Mutating a helical minibinder against the chaperone HybE

The starting design was a 66-residue minibinder that laid two helices against HybE, a [NiFe]-hydrogenase assembly chaperone from Betaproteobacteria.

Target: MAELLRDDPTGRLESAFTRIWKTRMAGLPFLNERLRVEAVGFRAWEGQWLGALVTPWFVNLVLTPGEGEWVALGAGGERIVTLPAGGFRFVSGHDAQIGEYHACSLFSPAQGFEDHETARAVAAASLEALFDDGNDAKARAAEAPPPAPVSRRDFIRGRFSGPGHVDRG

Starting design: SEDEIYKKALLIKLKKLYKNFVEQEVPIFNFFESIDVSEKVEKYIKEIYQQTYKILKILINRNEKQ

Folding the sequences together gives this model.
């Protein structure tokens, strides 16, 4: 019986993406080997776990099941998640050690970070900024253009956040 | 204040990061082209890179204001 994993995902995310790094991503030229895998700032939010995941090839926001309701989307599903800073598109992914998770790309690829401590600090700052619901953020969200239409491109975004996967068509 | 000092230090890192992403854009797209990814995948990668710029601009603006 496949049950949702609802505890703090920090260890599971770090273990799973370290395995992916060492088995499928090693040697690729766009990897930033000054970085390592670290889950940053995971907290309970609206019955789910939300945090940032730093790897040698991306920094993403990640949502995983928590004590509340989880909307299972299936492979390549997507949803708009409303954070205090506005709406953000998340794409569904899956790994046997994590279960289903929803991810939003912040920095991909991660080649621009000069060291891991910078990537970690920027990931933490991104979380702080996205939870900032100041007047400018609320006004900007109200005037933001409509979300991008649902398309096969949004489906592919989940595949791109996987280990070294590049969809050839 | 210490908050202002932290924000100033972070701003320096963010501006350098933005410059690094700009400098790395062409080499990264050349790599994906070299492994013959489809036009759909190339467009997807470009959209993700554009989101990176958007996030960086948000962070820079936030830290320049205070």
């Amino acid at each position: 019986m496949a049950e949702l994993l609802r505890d703090d995902p920090t260890g599971r995310l770090e273990s799973a993406f370290t395995r992916i790094w060492k088995t499928r991503m090693a040697g690729l030229p766009f990897l930033n080997e000054r970085l390592r895998v670290e889950a940053v700032g995971f907290r309970a939010w609206e019955g789910q776990w939300l945090g940032a995941l730093v790897t040698p090839w991306f920094v993403n926001l990640v949502l995983t099941p928590g004590e509340g309701e989880w909307v299972a989307l299936g492979a390549g599903g997507e949803r708009i998640v409303t954070l205090p800073a506005g709406g953000f598109r998340f794409v569904s992914g899956h790994d046997a050690q994590i279960g289903e998770y929803h991810a939003c790309s912040l920095f991909s690829p991660a080649q621009g970070f000069e060291d891991h401590e910078t990537a970690r600090a920027v990931a933490a700052a991104s979380l702080e900024a996205l939870f900032d619901d100041g007047n400018d953020a609320k006004a900007r969200a109200a005037e933001a253009p409509p979300p991008a239409p649902v398309s096969r491109r949004d489906f592919i975004r989940g595949r791109f956040s996987g280990p070294g996967h590049v969809d050839r068509g | 204040s210490e908050d202002e000092i932290y924000k100033k230090a972070l701003l320096i890192k963010l501006k350098k990061l933005y410059k690094n992403f700009v400098e790395q854009e062409v080499p990264i797209f050349n790599f994906f082209e070299s492994i013959d990814v489809s036009e759909k995948v190339e467009k997807y990668i470009k959209e993700i890179y554009q989101q990176t710029y958007k996030i960086l601009k948000i962070l820079i603006n936030r830290n320049e204001k205070q």

The binder's first helix ran along the target loop from Pro109 to Glu114 and reached Phe30. Its second helix covered the target strand from Ser105 to Phe107 and ended near Asp132 and Asp136. Nothing here was measured: every structure and outcome came from a prediction model. Each mutant was built on, and compared with, the best design so far, called the template.

1. F21Y+K43Q was predicted to improve binding and became the template. Binder Phe21 had rested on target Phe107, Pro109 and Gly112. Tyrosine stayed on Pro109 and Gly112 and added a hydrogen bond to the Pro109 backbone, although binder Gln24 lost its hold on the loop. Position 43 made no lasting contact, so the new hydroxyl was the likelier cause.

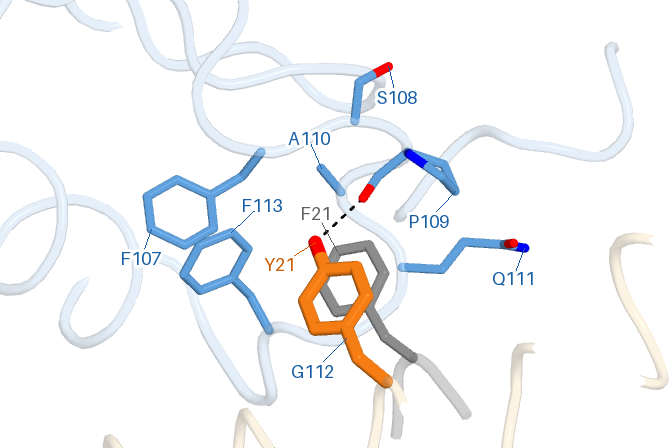
F21Y, with the old side chain in gray, the new in orange, and target residues Phe107 to Phe113 in blue. Only one of the repeated predictions is pictured each time, with dashes for its possible hydrogen bonds; the text goes by what most predictions agree on, which may be fewer bonds.

2. Y21F+V37T underperformed in silico. Without the hydroxyl, the bond to target Pro109 disappeared, the binder shifted, and its Phe21 only grazed target Ser108. Binder position 37 stayed clear of the target, which again pointed to the tyrosine.

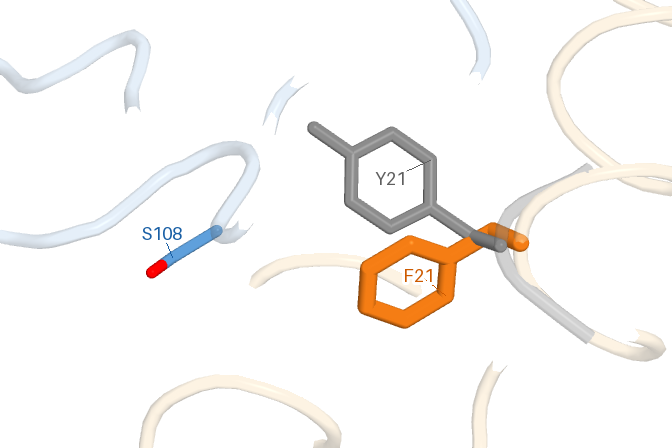
Y21F near target Ser108, with the old binder overlaid on the new pose.

3. F31A+Y44T left predicted binding about the same and was not kept. Alanine gave up binder Phe31's contact with target Pro29 and Phe30, position 44 had no stable partner, and the binder moved. That ring appeared dispensable, at least in this pairing.

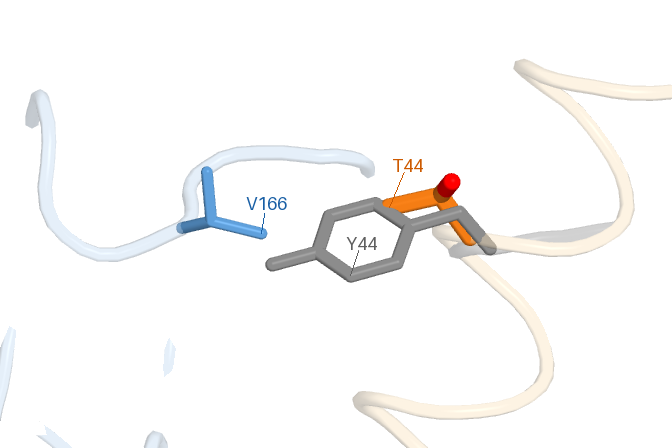
Y44T and target Val166, with the old binder overlaid.

4. K16H+V41Q performed on a par with the template in silico and was set aside. Histidine, usually uncharged, lost binder Lys16's salt bridge to target Glu114, while position 41 remained out of contact. The pose changed and binder Tyr21 stopped leaning on target Pro109, with no evident net cost.

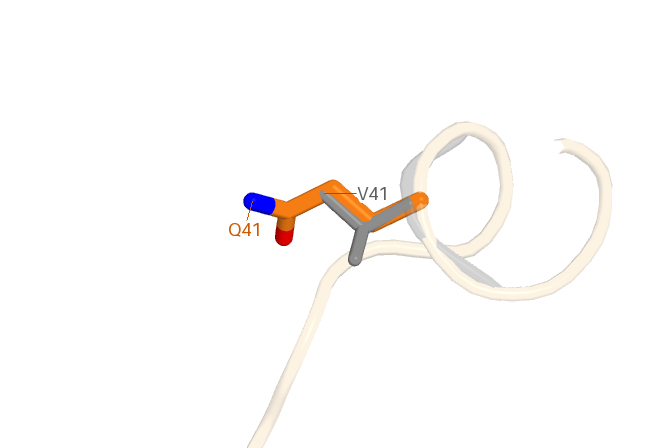
V41Q with the old binder overlaid and no target residue close enough to draw.

5. K54R was more likely to bind, by the model, and became the template. Binder Lys54 had found no lasting partner, whereas arginine lay against target Phe88, and binder Gln24 regained target Gln111. Arginine's flat, charged tip suits aromatic rings, a plausible reason for this single mutation's gain.

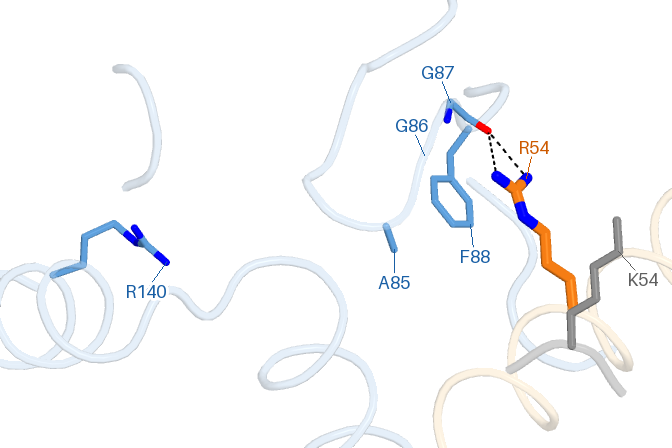
K54R beside target Ala85 to Phe88 and Arg140.

6. L10M+L17I made little difference to predicted binding, so the template stood. Binder Leu10 had only brushed the target, but methionine settled on Ala121 and Ala125. Binder Ile17 kept target Phe113 and traded Gly112 and Val122 for Thr118, while binder Lys13 lost target Glu114 and Thr118. Gains and losses may have cancelled.

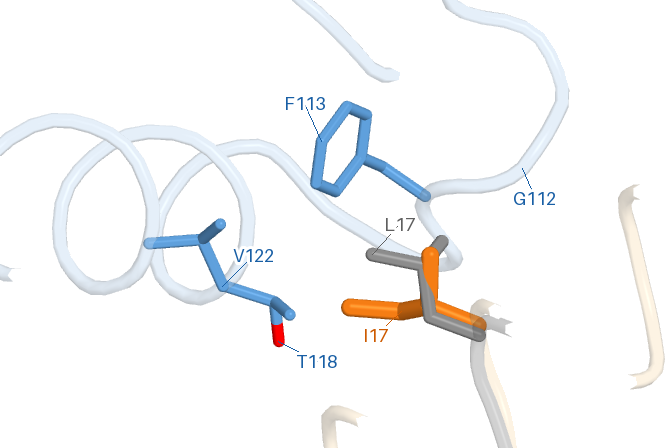
L17I among target Gly112, Phe113, Thr118 and Val122, with the old binder overlaid.

7. I55P+L56V was predicted to impair binding severely. Binder Ile55 had covered target Leu106 and Phe107, with binder Leu56 also on Phe107, but the model could not place the mutant reliably. Proline probably disrupted the second helix, though the smaller valine may have contributed.

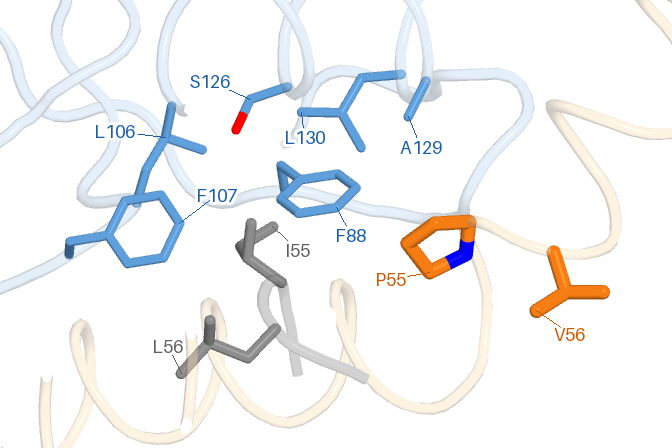
I55P+L56V overlaid on the earlier pose, near target Leu106, Phe107 and Leu130.

8. Y6F+L10A was far less likely to bind, by the model. Binder Tyr6 had skimmed target Ala121, and binder Leu10 had skimmed Val122 and Ala125. Neither replacement held a contact, and the binder repositioned. Such faint contacts did not explain so large a loss.

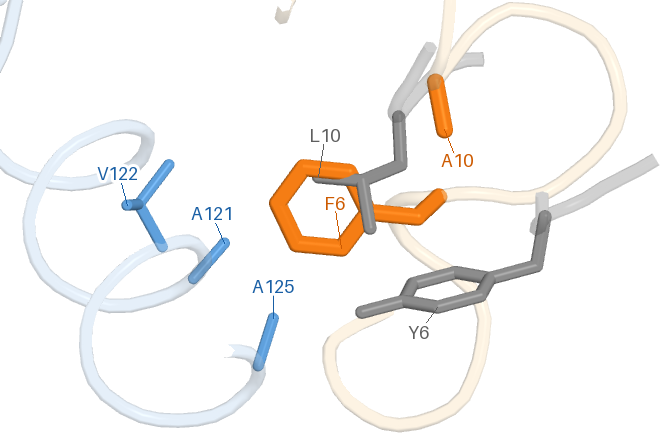
Y6F+L10A near target Ala121, Val122 and Ala125, with the old binder overlaid.

9. L17V+Y49F underperformed the template in silico. Binder Leu17 had spanned target Gly112, Phe113 and Val122, but valine reached only Phe113, and binder Lys13 lost its salt bridge as the pose moved. Binder Phe49 still met target Pro109, as tyrosine had. The shorter side chain at 17 was therefore the stronger suspect.

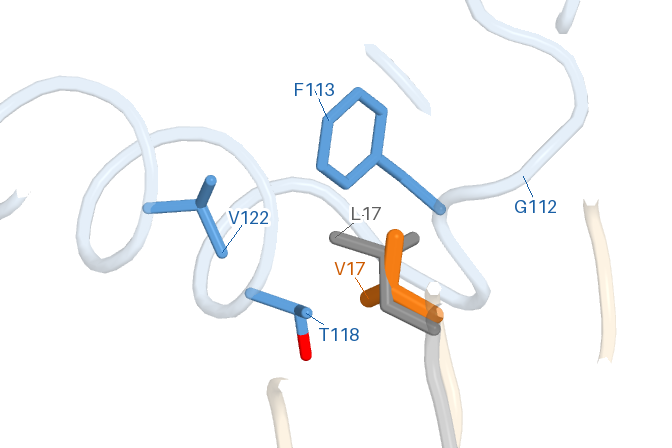
L17V facing target Gly112, Phe113, Thr118 and Val122, with the old binder overlaid.

10. For Y21I+I28P, the model predicted greatly impaired binding. Isoleucine retained neither the packing nor the hydrogen bond of binder Tyr21. Binder Pro28 kept target Pro109 but lost Phe30, and binder Thr52 lost its bond to target Ser108. Both the missing ring and a proline within the first helix could have been responsible.

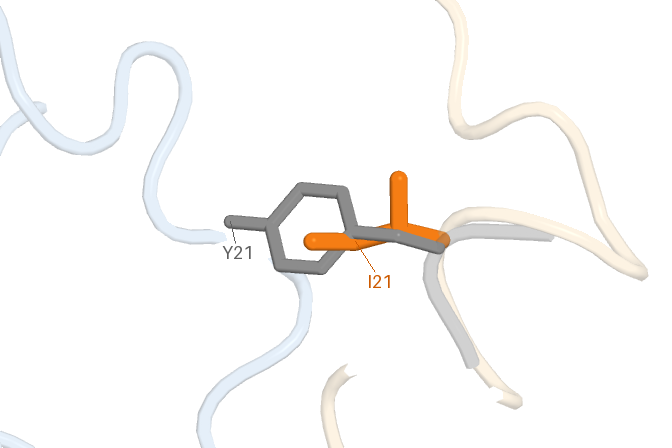
Y21I with the old binder overlaid and no target residue within drawing range.

11. Y49Q+I55M underperformed badly in silico. Binder Tyr49 had lain on target Pro109, whereas glutamine merely skirted Ser108 in a shifted pose. Binder Met55 still covered target Leu106 and Phe107. Aromatic rings stack well on proline, so losing one plausibly hurt, although the flexible methionine could not be ruled out.

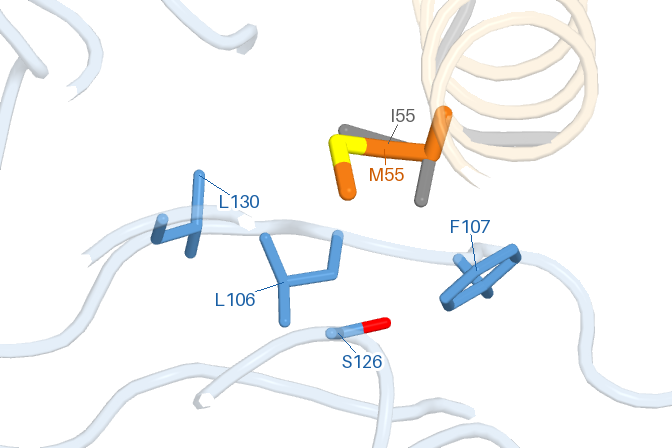
I55M beside target Leu106, Phe107, Ser126 and Leu130, with the old binder overlaid.

12. With I28Y+I48T, the design was more likely to bind, by the model, and both mutations entered the template. Binder Tyr28 met target Phe30 and Pro109, as isoleucine had, perhaps fitting those rings better with its broad face. Binder Thr48 kept target Ser105 but left Ser108. In the adjusted pose, binder Arg62 gained a salt bridge to target Glu128. Neither mutation could be credited alone.

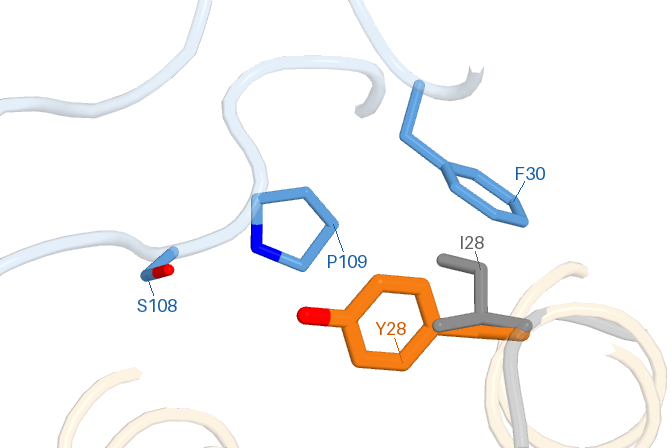
I28Y beside target Phe30, Ser108 and Pro109, with the old binder overlaid.

13. E25L+T52V was predicted to impair binding. Binder Leu25 found target Phe155, where glutamate had lacked a partner. Binder Val52 stayed on target Phe107 but, having no hydroxyl, lost threonine's bond to the Ser108 backbone. Binder Thr48 took over that bond as the pose shifted, so the contacts gave no clear cause.

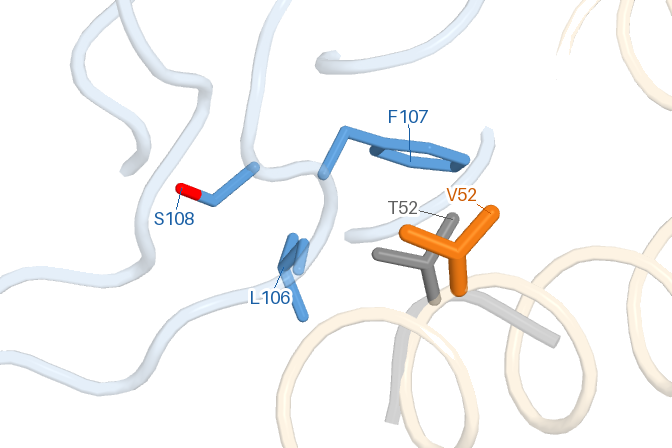
T52V against target Leu106, Phe107 and Ser108.

14. By the model, N20K was less likely to bind. Binder Asn20 had hydrogen-bonded to the backbone of target Gly112, while lysine only rested there. The binder slid, and although its Tyr21 picked up a bond to Gly112, its Leu14 and Leu17 left target Val122. The short amide seemed to keep the first helix in register.

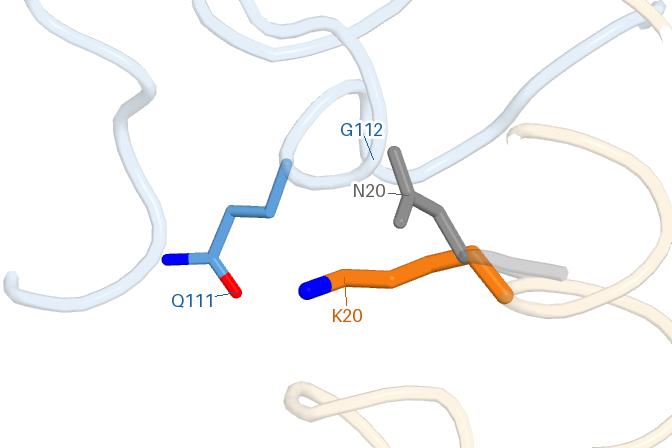
N20K next to target Gln111 and Gly112.

15. Y18G+V26I underperformed in silico. Neither binder position held the target before or after, yet the pose changed. Binder Gln24 left target Gln111, and binder Thr52 switched its hydrogen bond from target Ser108 to Leu106. Glycine may have loosened the first helix, but the direct contacts offered no explanation.

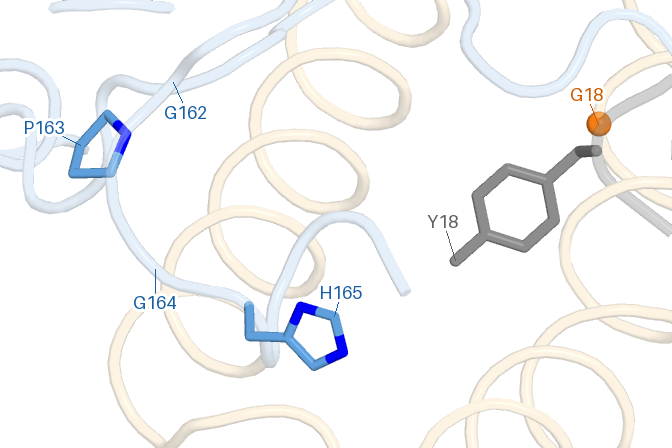
Y18G near target Gly162 to His165.

16. L10E was predicted to impair binding. Glutamate lost binder Leu10's light touch on target Val122 and Ala125. Further along the displaced helix, binder Lys13 lost target Glu114 and Thr118, and binder Leu14 lost Val122. Given the alanine and methionine mutants, this nonpolar patch appeared to prefer a sizeable hydrophobic side chain.

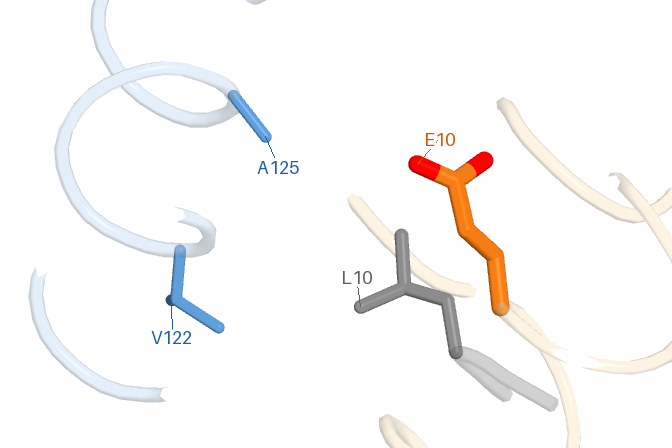
L10E facing target Val122 and Ala125.

17. F32A+T52V was about as likely to bind as the template, by the model, and was dropped. Alanine lost binder Phe32's contact with target Phe30, and valine again kept target Phe107 without the Ser108 bond. The binder resettled, its Phe31 reaching target Pro109 and its Tyr21 bonding to Gly112. The hydroxyl of binder Thr52 thus did not look essential.

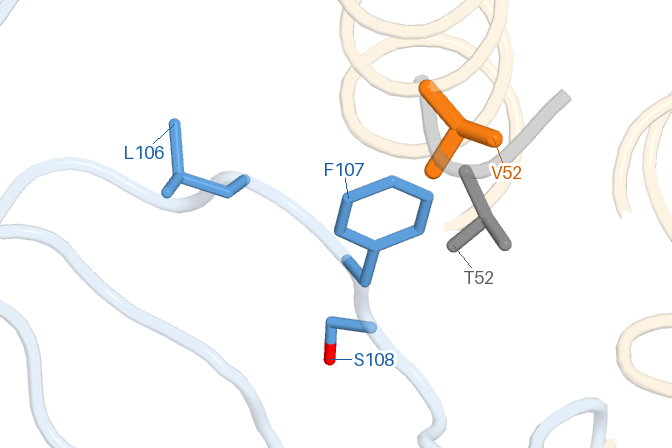
T52V alongside target Leu106, Phe107 and Ser108.

18. T48L+N61I left predicted binding essentially unchanged and was not adopted. Binder Leu48 exchanged target Ser105 for Ser108 and Ala148, while position 61 stayed at the fringe of target Asp136. The pose shifted and binder Phe32 left target Phe30. Position 48 seemed to accept polar or hydrophobic side chains.

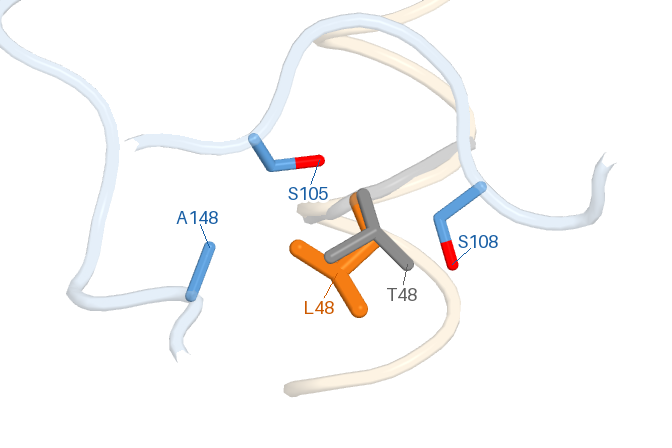
T48L near target Ser105, Ser108 and Ala148, with the old binder overlaid.

The best design overall was mutant 12, carrying F21Y+I28Y+K43Q+I48T+K54R. It far outperformed the starting design in silico, and its interface was predicted with confidence.

Final design: SEDEIYKKALLIKLKKLYKNYVEQEVPYFNFFESIDVSEKVEQYIKETYQQTYRILKILINRNEKQ

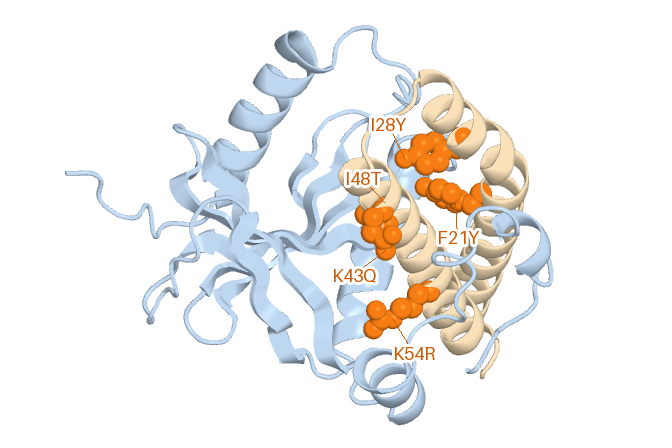
The final complex, with the target pale blue, the binder pale orange and the mutated side chains as orange spheres.

Against this target, the predictions favored aromatic rings around its Pro109: tyrosine at binder position 21, which also bonded to the backbone, and probably rings at 28 and 49. They favored binder Asn20 against target Gly112, and hydrophobic residues larger than valine at binder positions 10 and 17, facing the target helix around Val122. In the second helix, Ile55 and Leu56 covered target Phe107, and Arg62 paired with target Glu128 and Asp132. Arginine was preferred to lysine at binder position 54, although its contact with target Phe88 did not persist in the final model.

Binder positions 16, 31, 32 and 48 looked more forgiving, though each was changed only as part of a pair. The predictions argued against glutamate at 10, lysine at 20 and loss of the tyrosine at 21, and every mutant that put proline or glycine into a binder helix fared worse.